# Fitting a minibinder to a SnoaL-like domain

The starting design is a 63-residue minibinder that lays three strands across a mostly β-sheet surface of its target, a SnoaL-like domain-containing protein from Myroides. Every structure and binding outcome here is computed, not measured.

Target sequence: MSNLELGKQQVIDFHINIQTWFNGTASNKEVLYKAIVNTFDPSFKMTNGDGNSVSYDAFTQWLPTVYGKFPTRQVEVKELKGYATFSHIIVEYIEIQQTEGIRTERESSAVFTLKDQQAIWYNLIERWV

Starting binder: VRRRSRIRSYRLEVNGRRYAVVVNYADDEEDAQVFVVDLDDNGAVYENWRDLPPELREALRRA

The predicted pose of the binder on its target:
Amino acid sequence: MSNLELGKQQVIDFHINIQTWFNGTASNKEVLYKAIVNTFDPSFKMTNGDGNSVSYDAFTQWLPTVYGKFPTRQVEVKELKGYATFSHIIVEYIEIQQTEGIRTERESSAVFTLKDQQAIWYNLIERWV
Amino acid sequence: VRRRSRIRSYRLEVNGRRYAVVVNYADDEEDAQVFVVDLDDNGAVYENWRDLPPELREALRRA
Repeated sequence: MSNLELGKQQVIDFHINIQTWFNGTASNKEVLYKAIVNTFDPSFKMTNGDGNSVSYDAFTQWLPTVYGKFPTRQVEVKELKGYATFSHIIVEYIEIQQTEGIRTERESSAVFTLKDQQAIWYNLIERWV
Repeated sequence: VRRRSRIRSYRLEVNGRRYAVVVNYADDEEDAQVFVVDLDDNGAVYENWRDLPPELREALRRA
């Protein structure tokens, strides 16, 4: 699997995991939490659709507050594309969330590093569509 | 409107120097959010618009 394909797969896997988290349907909550947070670099930083910076610490502290809070939320990604350099993987995609008839779309550009044949989230910039 | 924020991700060569670029352009240029890798400086990163090399900033204005 190419480095770019590893990055695309991580985008897909994360969004499956975060949907399960929102829905509160994990077979083991603590295992799913670790599966999510262990794919992020401790230096991870994102800029969300509202322009606010969110650190790794803020993200990992936010996750427990939303477990099971959106039991019907669907999360999907589409139009994944990008490239890899010698040092990073860059993946663009569209994230769609739908919760009880309310739909949001975010354009996303993610940056990963590579560790042990796994793409690790390093940076994310989002914009509402 | 084209001047509203829009995320761009691409590779750029400026004066023979290669960059991997993620940028969310903003109406106020200094509010642009960037992640840039200098591919000819061992993957060195820039995370702020103000810290970009001047020639790269100019190229991004035209992009």

The binder's first strand runs from target Arg127 past Glu92 to Tyr83. Its second crosses target Ile90 and Ile125, and its third covers target His88 and Val111. Each step makes one substitution in the baseline, the best design so far.

## The strands over target Tyr83, His88 and Ile90

Step 1 is V22T, at a second-strand valine resting on target Ile90. For this binder, the substitution is predicted to hinder binding. No reliable pose emerges, plausibly because a hydroxyl replaces a methyl against a nonpolar partner.

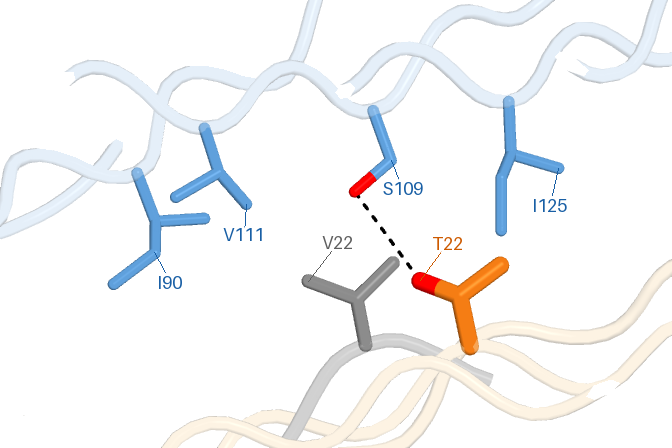
V22T near target Ile90, Ser109 and Val111, with the old side chain gray, the new one orange and target residues blue. Throughout, dashed lines are the polar contacts of just the one model drawn; the text follows the consensus of the predictions, so the two can differ.

Step 2, A20M, lengthens a second-strand alanine that touches target Tyr83. The variant's modelled grip on the target loosens. Its placement is uncertain, and methionine may need more room than this spot offers.

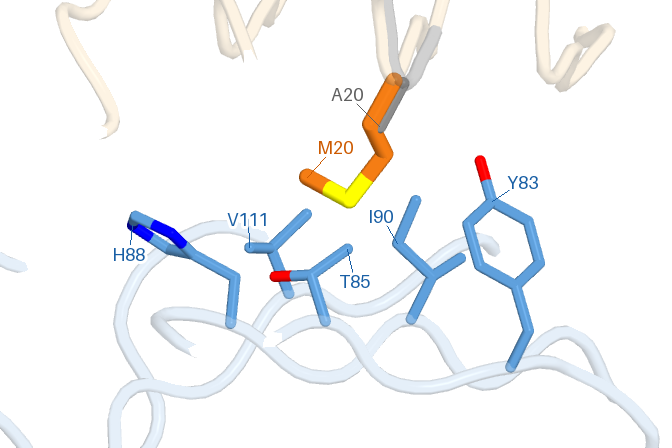
A20M with target Tyr83, Thr85, His88 and Ile90.

Step 3, V37I, adds a carbon to a third-strand valine lying against target His88. The computed result is tighter binding, and V37I joins the baseline. Binder Ile37 keeps the same partner, perhaps filling the space beside its ring more fully.

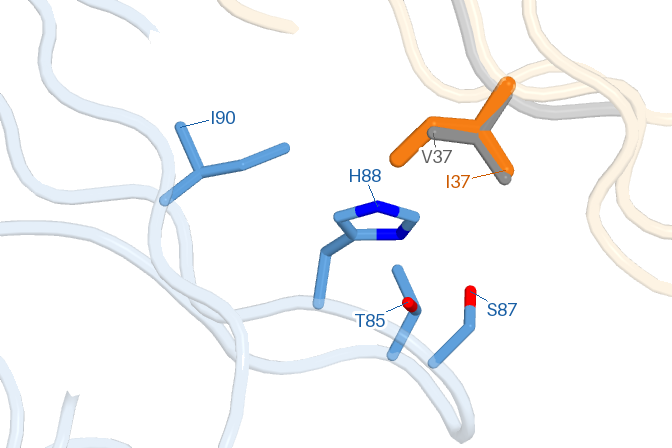
V37I with target Thr85, His88 and Ile90.

## The flanks near target Arg127 and Tyr83

Step 4 is N24W, at a second-strand asparagine that now only grazes target Ile125, Glu126 and Arg127. Adding it is expected to make binding much weaker. The variant has no dependable pose, and the bulky indole may be hard to accommodate.

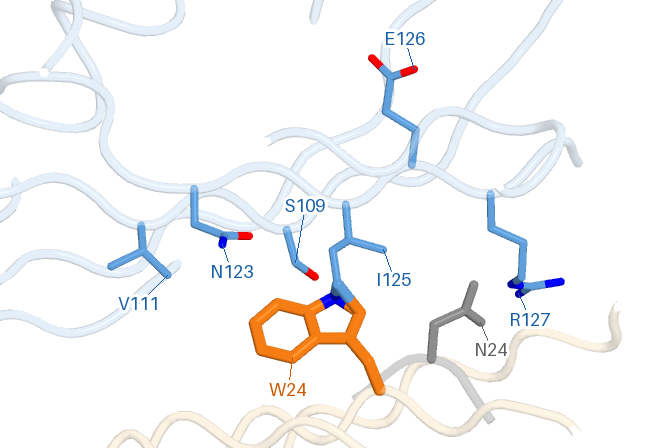
N24W with target Ile125, Glu126 and Arg127.

Step 5, R6D, reverses a loop charge. Binder Arg6 forms a salt bridge with target Glu107 in the starting design, but in this baseline it just brushes that residue and target Arg127. The substitution produces a predicted loss in binding. No trustworthy contacts are available, though repulsion between aspartate and target Glu107 is a possible cause.

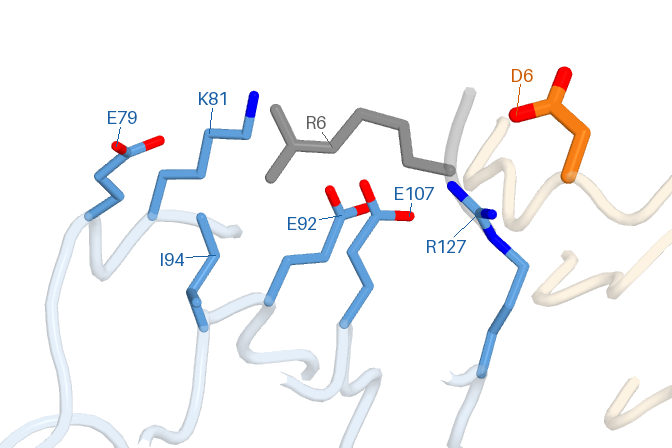
R6D with target Glu92, Glu107 and Arg127.

Step 6, L39K, replaces a loop leucine that leans on target Thr85 and Phe86. In the prediction, it hinders binding. The binder's position becomes unclear, possibly because charged lysine is a poor substitute in a hydrophobic contact.

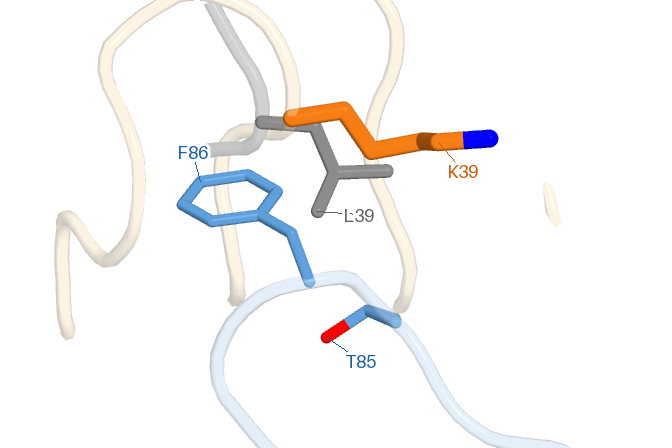
L39K laid onto the earlier design's pose, with target Thr85 and Phe86.

Step 7, R11W, changes a first-strand arginine lying along target Tyr83. The predicted grip loosens. Two aromatic rings can stack, but no convincing arrangement appears, suggesting that rigid tryptophan fits less readily than a flexible chain.

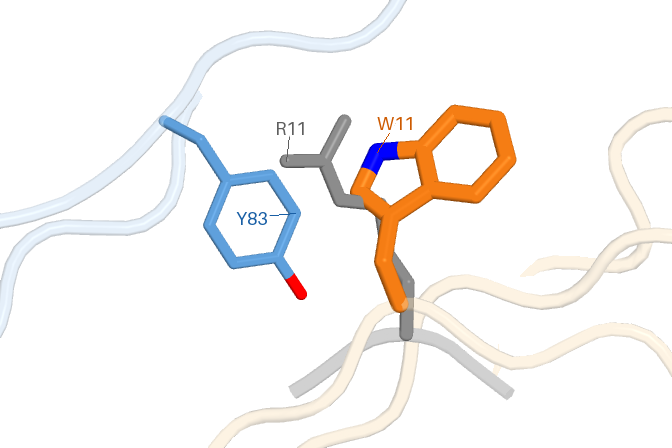
R11W with target Tyr83.

Step 8, N24V, returns to the asparagine that skims target Ile125, Glu126 and Arg127. Computed binding is far weaker, with no well-defined pose. Valine is small, so bulk alone cannot explain both losses here; removing a polar group from its place may matter too.

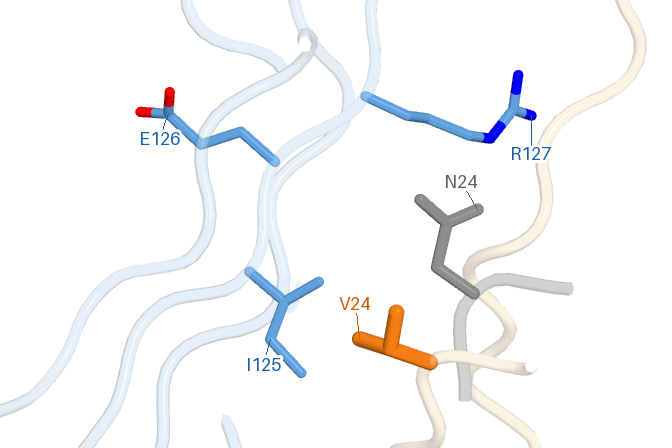
N24V with target Ile125, Glu126 and Arg127.

## The sheet face around target Val111 and Glu92

Step 9, F35S, removes a third-strand ring nestled among target His88, Val111, Tyr122 and Asn123. Binding is expected to be much weaker. The variant cannot be placed with confidence, probably because serine leaves a broad, largely nonpolar patch uncovered.

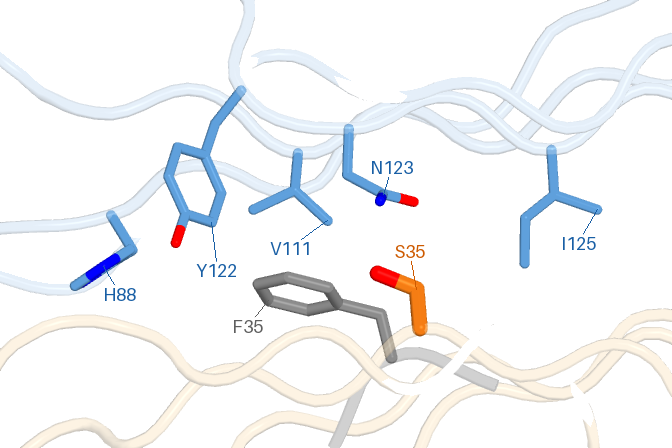
F35S with target His88, Val111, Tyr122 and Asn123.

Step 10, S9M, alters a first-strand serine that sits against target Glu92. Introduced into the baseline, it produces a modelled loss in binding. The pose is unresolved, and methionine may be too long for the site, besides lacking a hydroxyl.

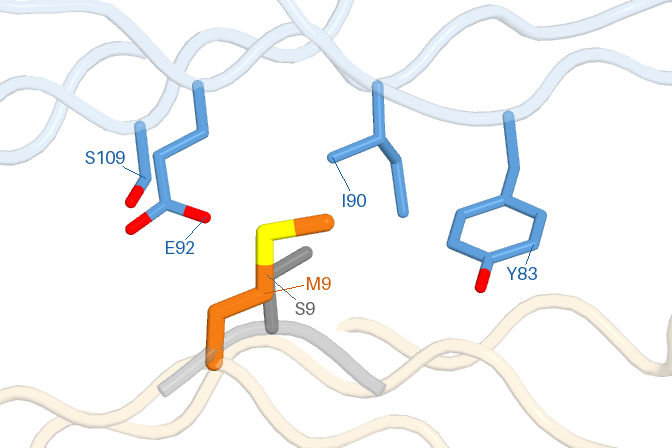
S9M with target Ile90, Glu92 and Ser109.

Step 11, S9T, changes the same serine beside target Glu92. It is predicted to help binding and is carried forward. Binder Thr9 keeps that contact and hydrogen-bonds to target Ser109, plausibly because threonine combines a hydroxyl with a branched shape that suits strands.

The pose also shifts. Binder Val22 reaches target Ser109, and binder Ile37 reaches target Thr85 and Ile90. Meanwhile, binder Tyr10 loses its backbone hydrogen bond to target Tyr83, binder Phe35 leaves target Asn123, and binder Leu39 leaves target Thr85. The gain may reflect this whole rearrangement.

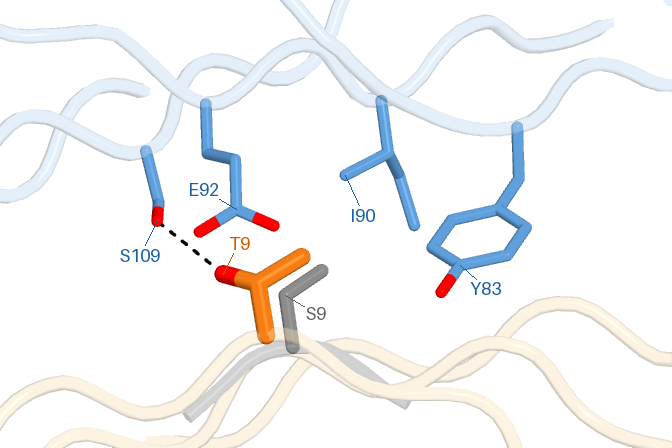
S9T with target Ile90, Glu92 and Ser109.

## The binder's opening loop and the contact with target Tyr83

Step 12, R4H, replaces a loop arginine close to the like charge of target Arg127. The modelled grip neither tightens nor loosens appreciably, so the baseline stands. Binder His4 makes no lasting target contact, which suggests that the repulsion costs little.

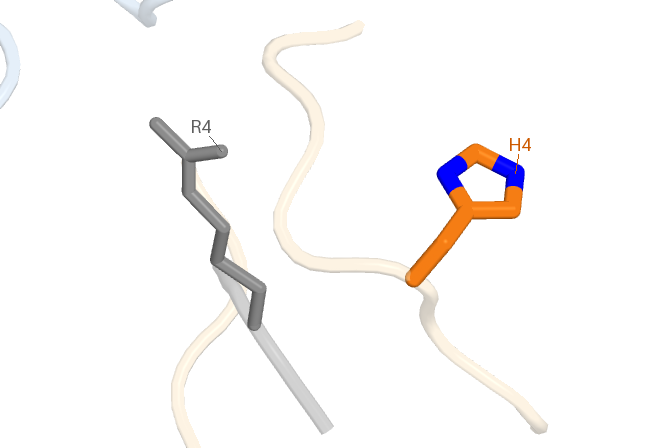
R4H with the old binder laid onto the new pose and no target residue near enough to draw.

Step 13, R11E, reverses the charge of the arginine resting on target Tyr83. Computed binding is tighter, and the substitution is kept. Binder Glu11 still lies against the tyrosine and adds a backbone hydrogen bond to it. Glutamate is flexible and shorter than arginine, so it may let the strand settle where tryptophan would not. The contacts do not show whether its charge matters.

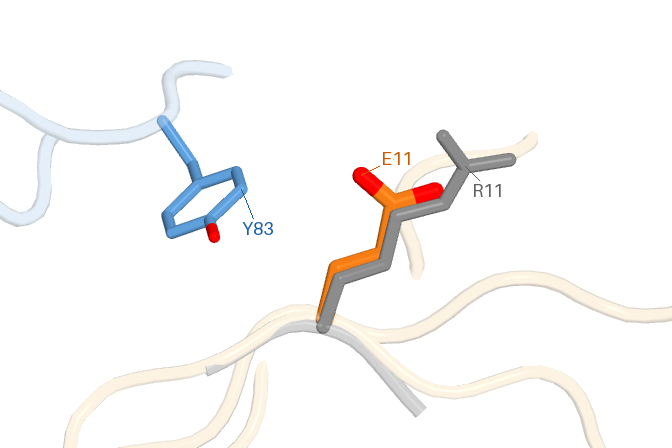
R11E with target Tyr83.

## Around target Ile125 and the loops flanking the third strand

Step 14 is N24Y, at the asparagine that now rests on target Ile125. Adding it is expected to leave binding about the same, and it is not kept. Binder Tyr24 touches target Thr47 and Ile125, while binder Gln33 loses its contact with the latter, so the changes may cancel. Tyrosine's polar tip might make it more acceptable than tryptophan or valine, but the baseline has also changed since those steps.

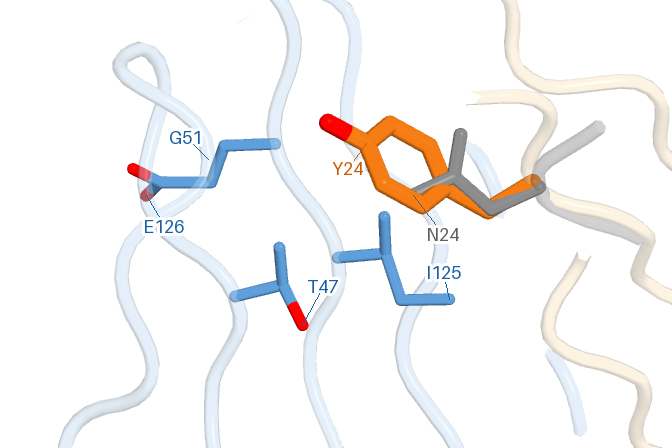
N24Y with target Thr47, Gly51, Ile125 and Glu126.

Step 15, L39F, changes the loop leucine, which now contacts target Tyr83. It produces a large predicted loss in binding, and no credible pose is found. Together with L39K, this suggests that the site needs leucine's shape as well as its nonpolar character.

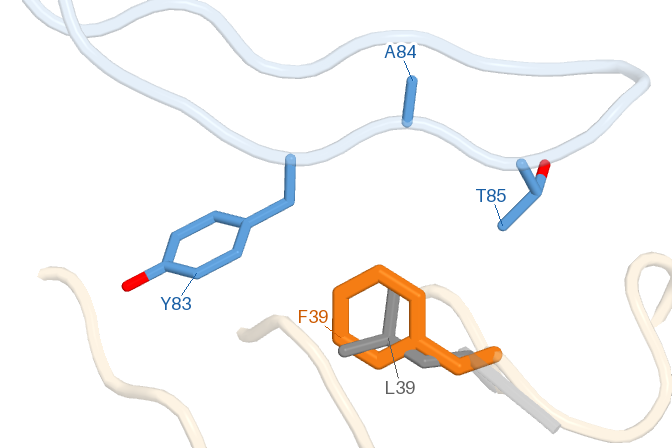
L39F with target Tyr83, Ala84 and Thr85.

Step 16, I7L, moves the branch point of a first-strand side chain lying on target Ile125, Glu126 and Arg127. It helps binding in the prediction and enters the baseline. Binder Leu7 retains those partners and adds target Ser108 and Ser109. Branching farther from the backbone probably lets it span both target strands.

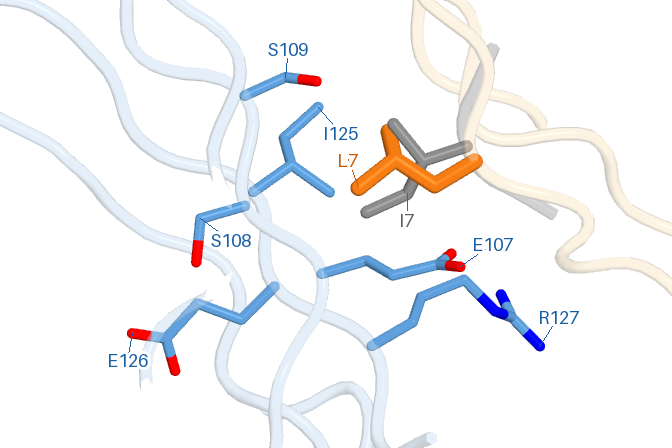
I7L with target Ser108, Ser109, Ile125, Glu126 and Arg127.

Step 17, A32S, adds a hydroxyl to a loop alanine with no persistent target contact. The predicted grip is essentially unchanged, and alanine stays. Serine finds no steady partner either, which likely explains the result.

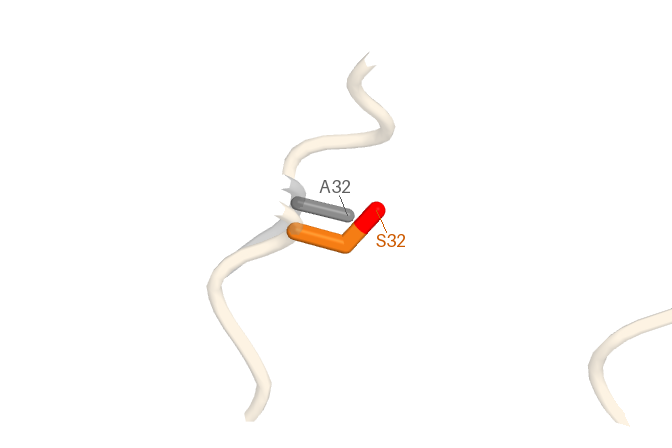
A32S, with no target residue close enough to show.

## The whole interface

The best design overall is I7L/S9T/R11E/V37I. It is predicted to bind far better than the starting design, and its interface is modelled with confidence.

Final binder: VRRRSRLRTYELEVNGRRYAVVVNYADDEEDAQVFVIDLDDNGAVYENWRDLPPELREALRRA

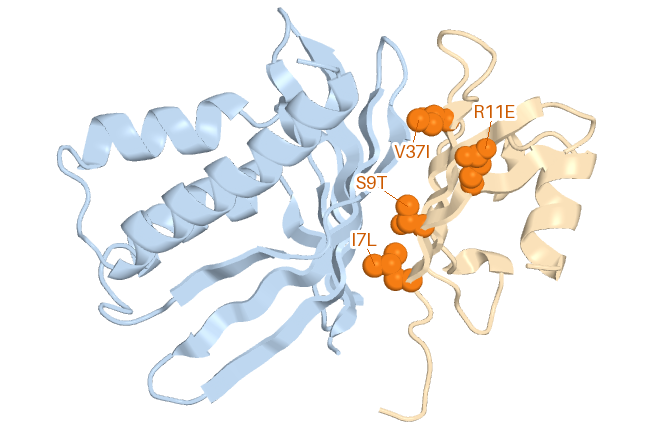
The final complex, with the target pale blue, the binder pale orange and the side chains of I7L/S9T/R11E/V37I as orange spheres.

The predictions favor a closely fitted nonpolar surface across the target's sheet. On the binder, that means an aromatic Phe35 over target His88, Val111 and Tyr122, branched Ile37 and Val22 against target Ile90, and Leu7 reaching from target Ser109 to Ile125. Around target Tyr83, they favor a small Ala20, an aliphatic Leu39 and a flexible Glu11 from the binder.

Compact polar side chains suit the hydrogen-bonding sites: in the final model, binder Thr9 pairs with target Ser109, and binder Asn24 with target Arg127. Tyrosine is tolerated at binder position 24, and the substitutions tried at 4 and 32 matter little.

The predictions argue most strongly against serine at binder position 35, tryptophan or valine at 24, and phenylalanine at 39. They also disfavor methionine at 9 or 20, tryptophan at 11, threonine at 22, aspartate at 6 and lysine at 39. On this target, they mostly reward small adjustments of shape at positions already in contact.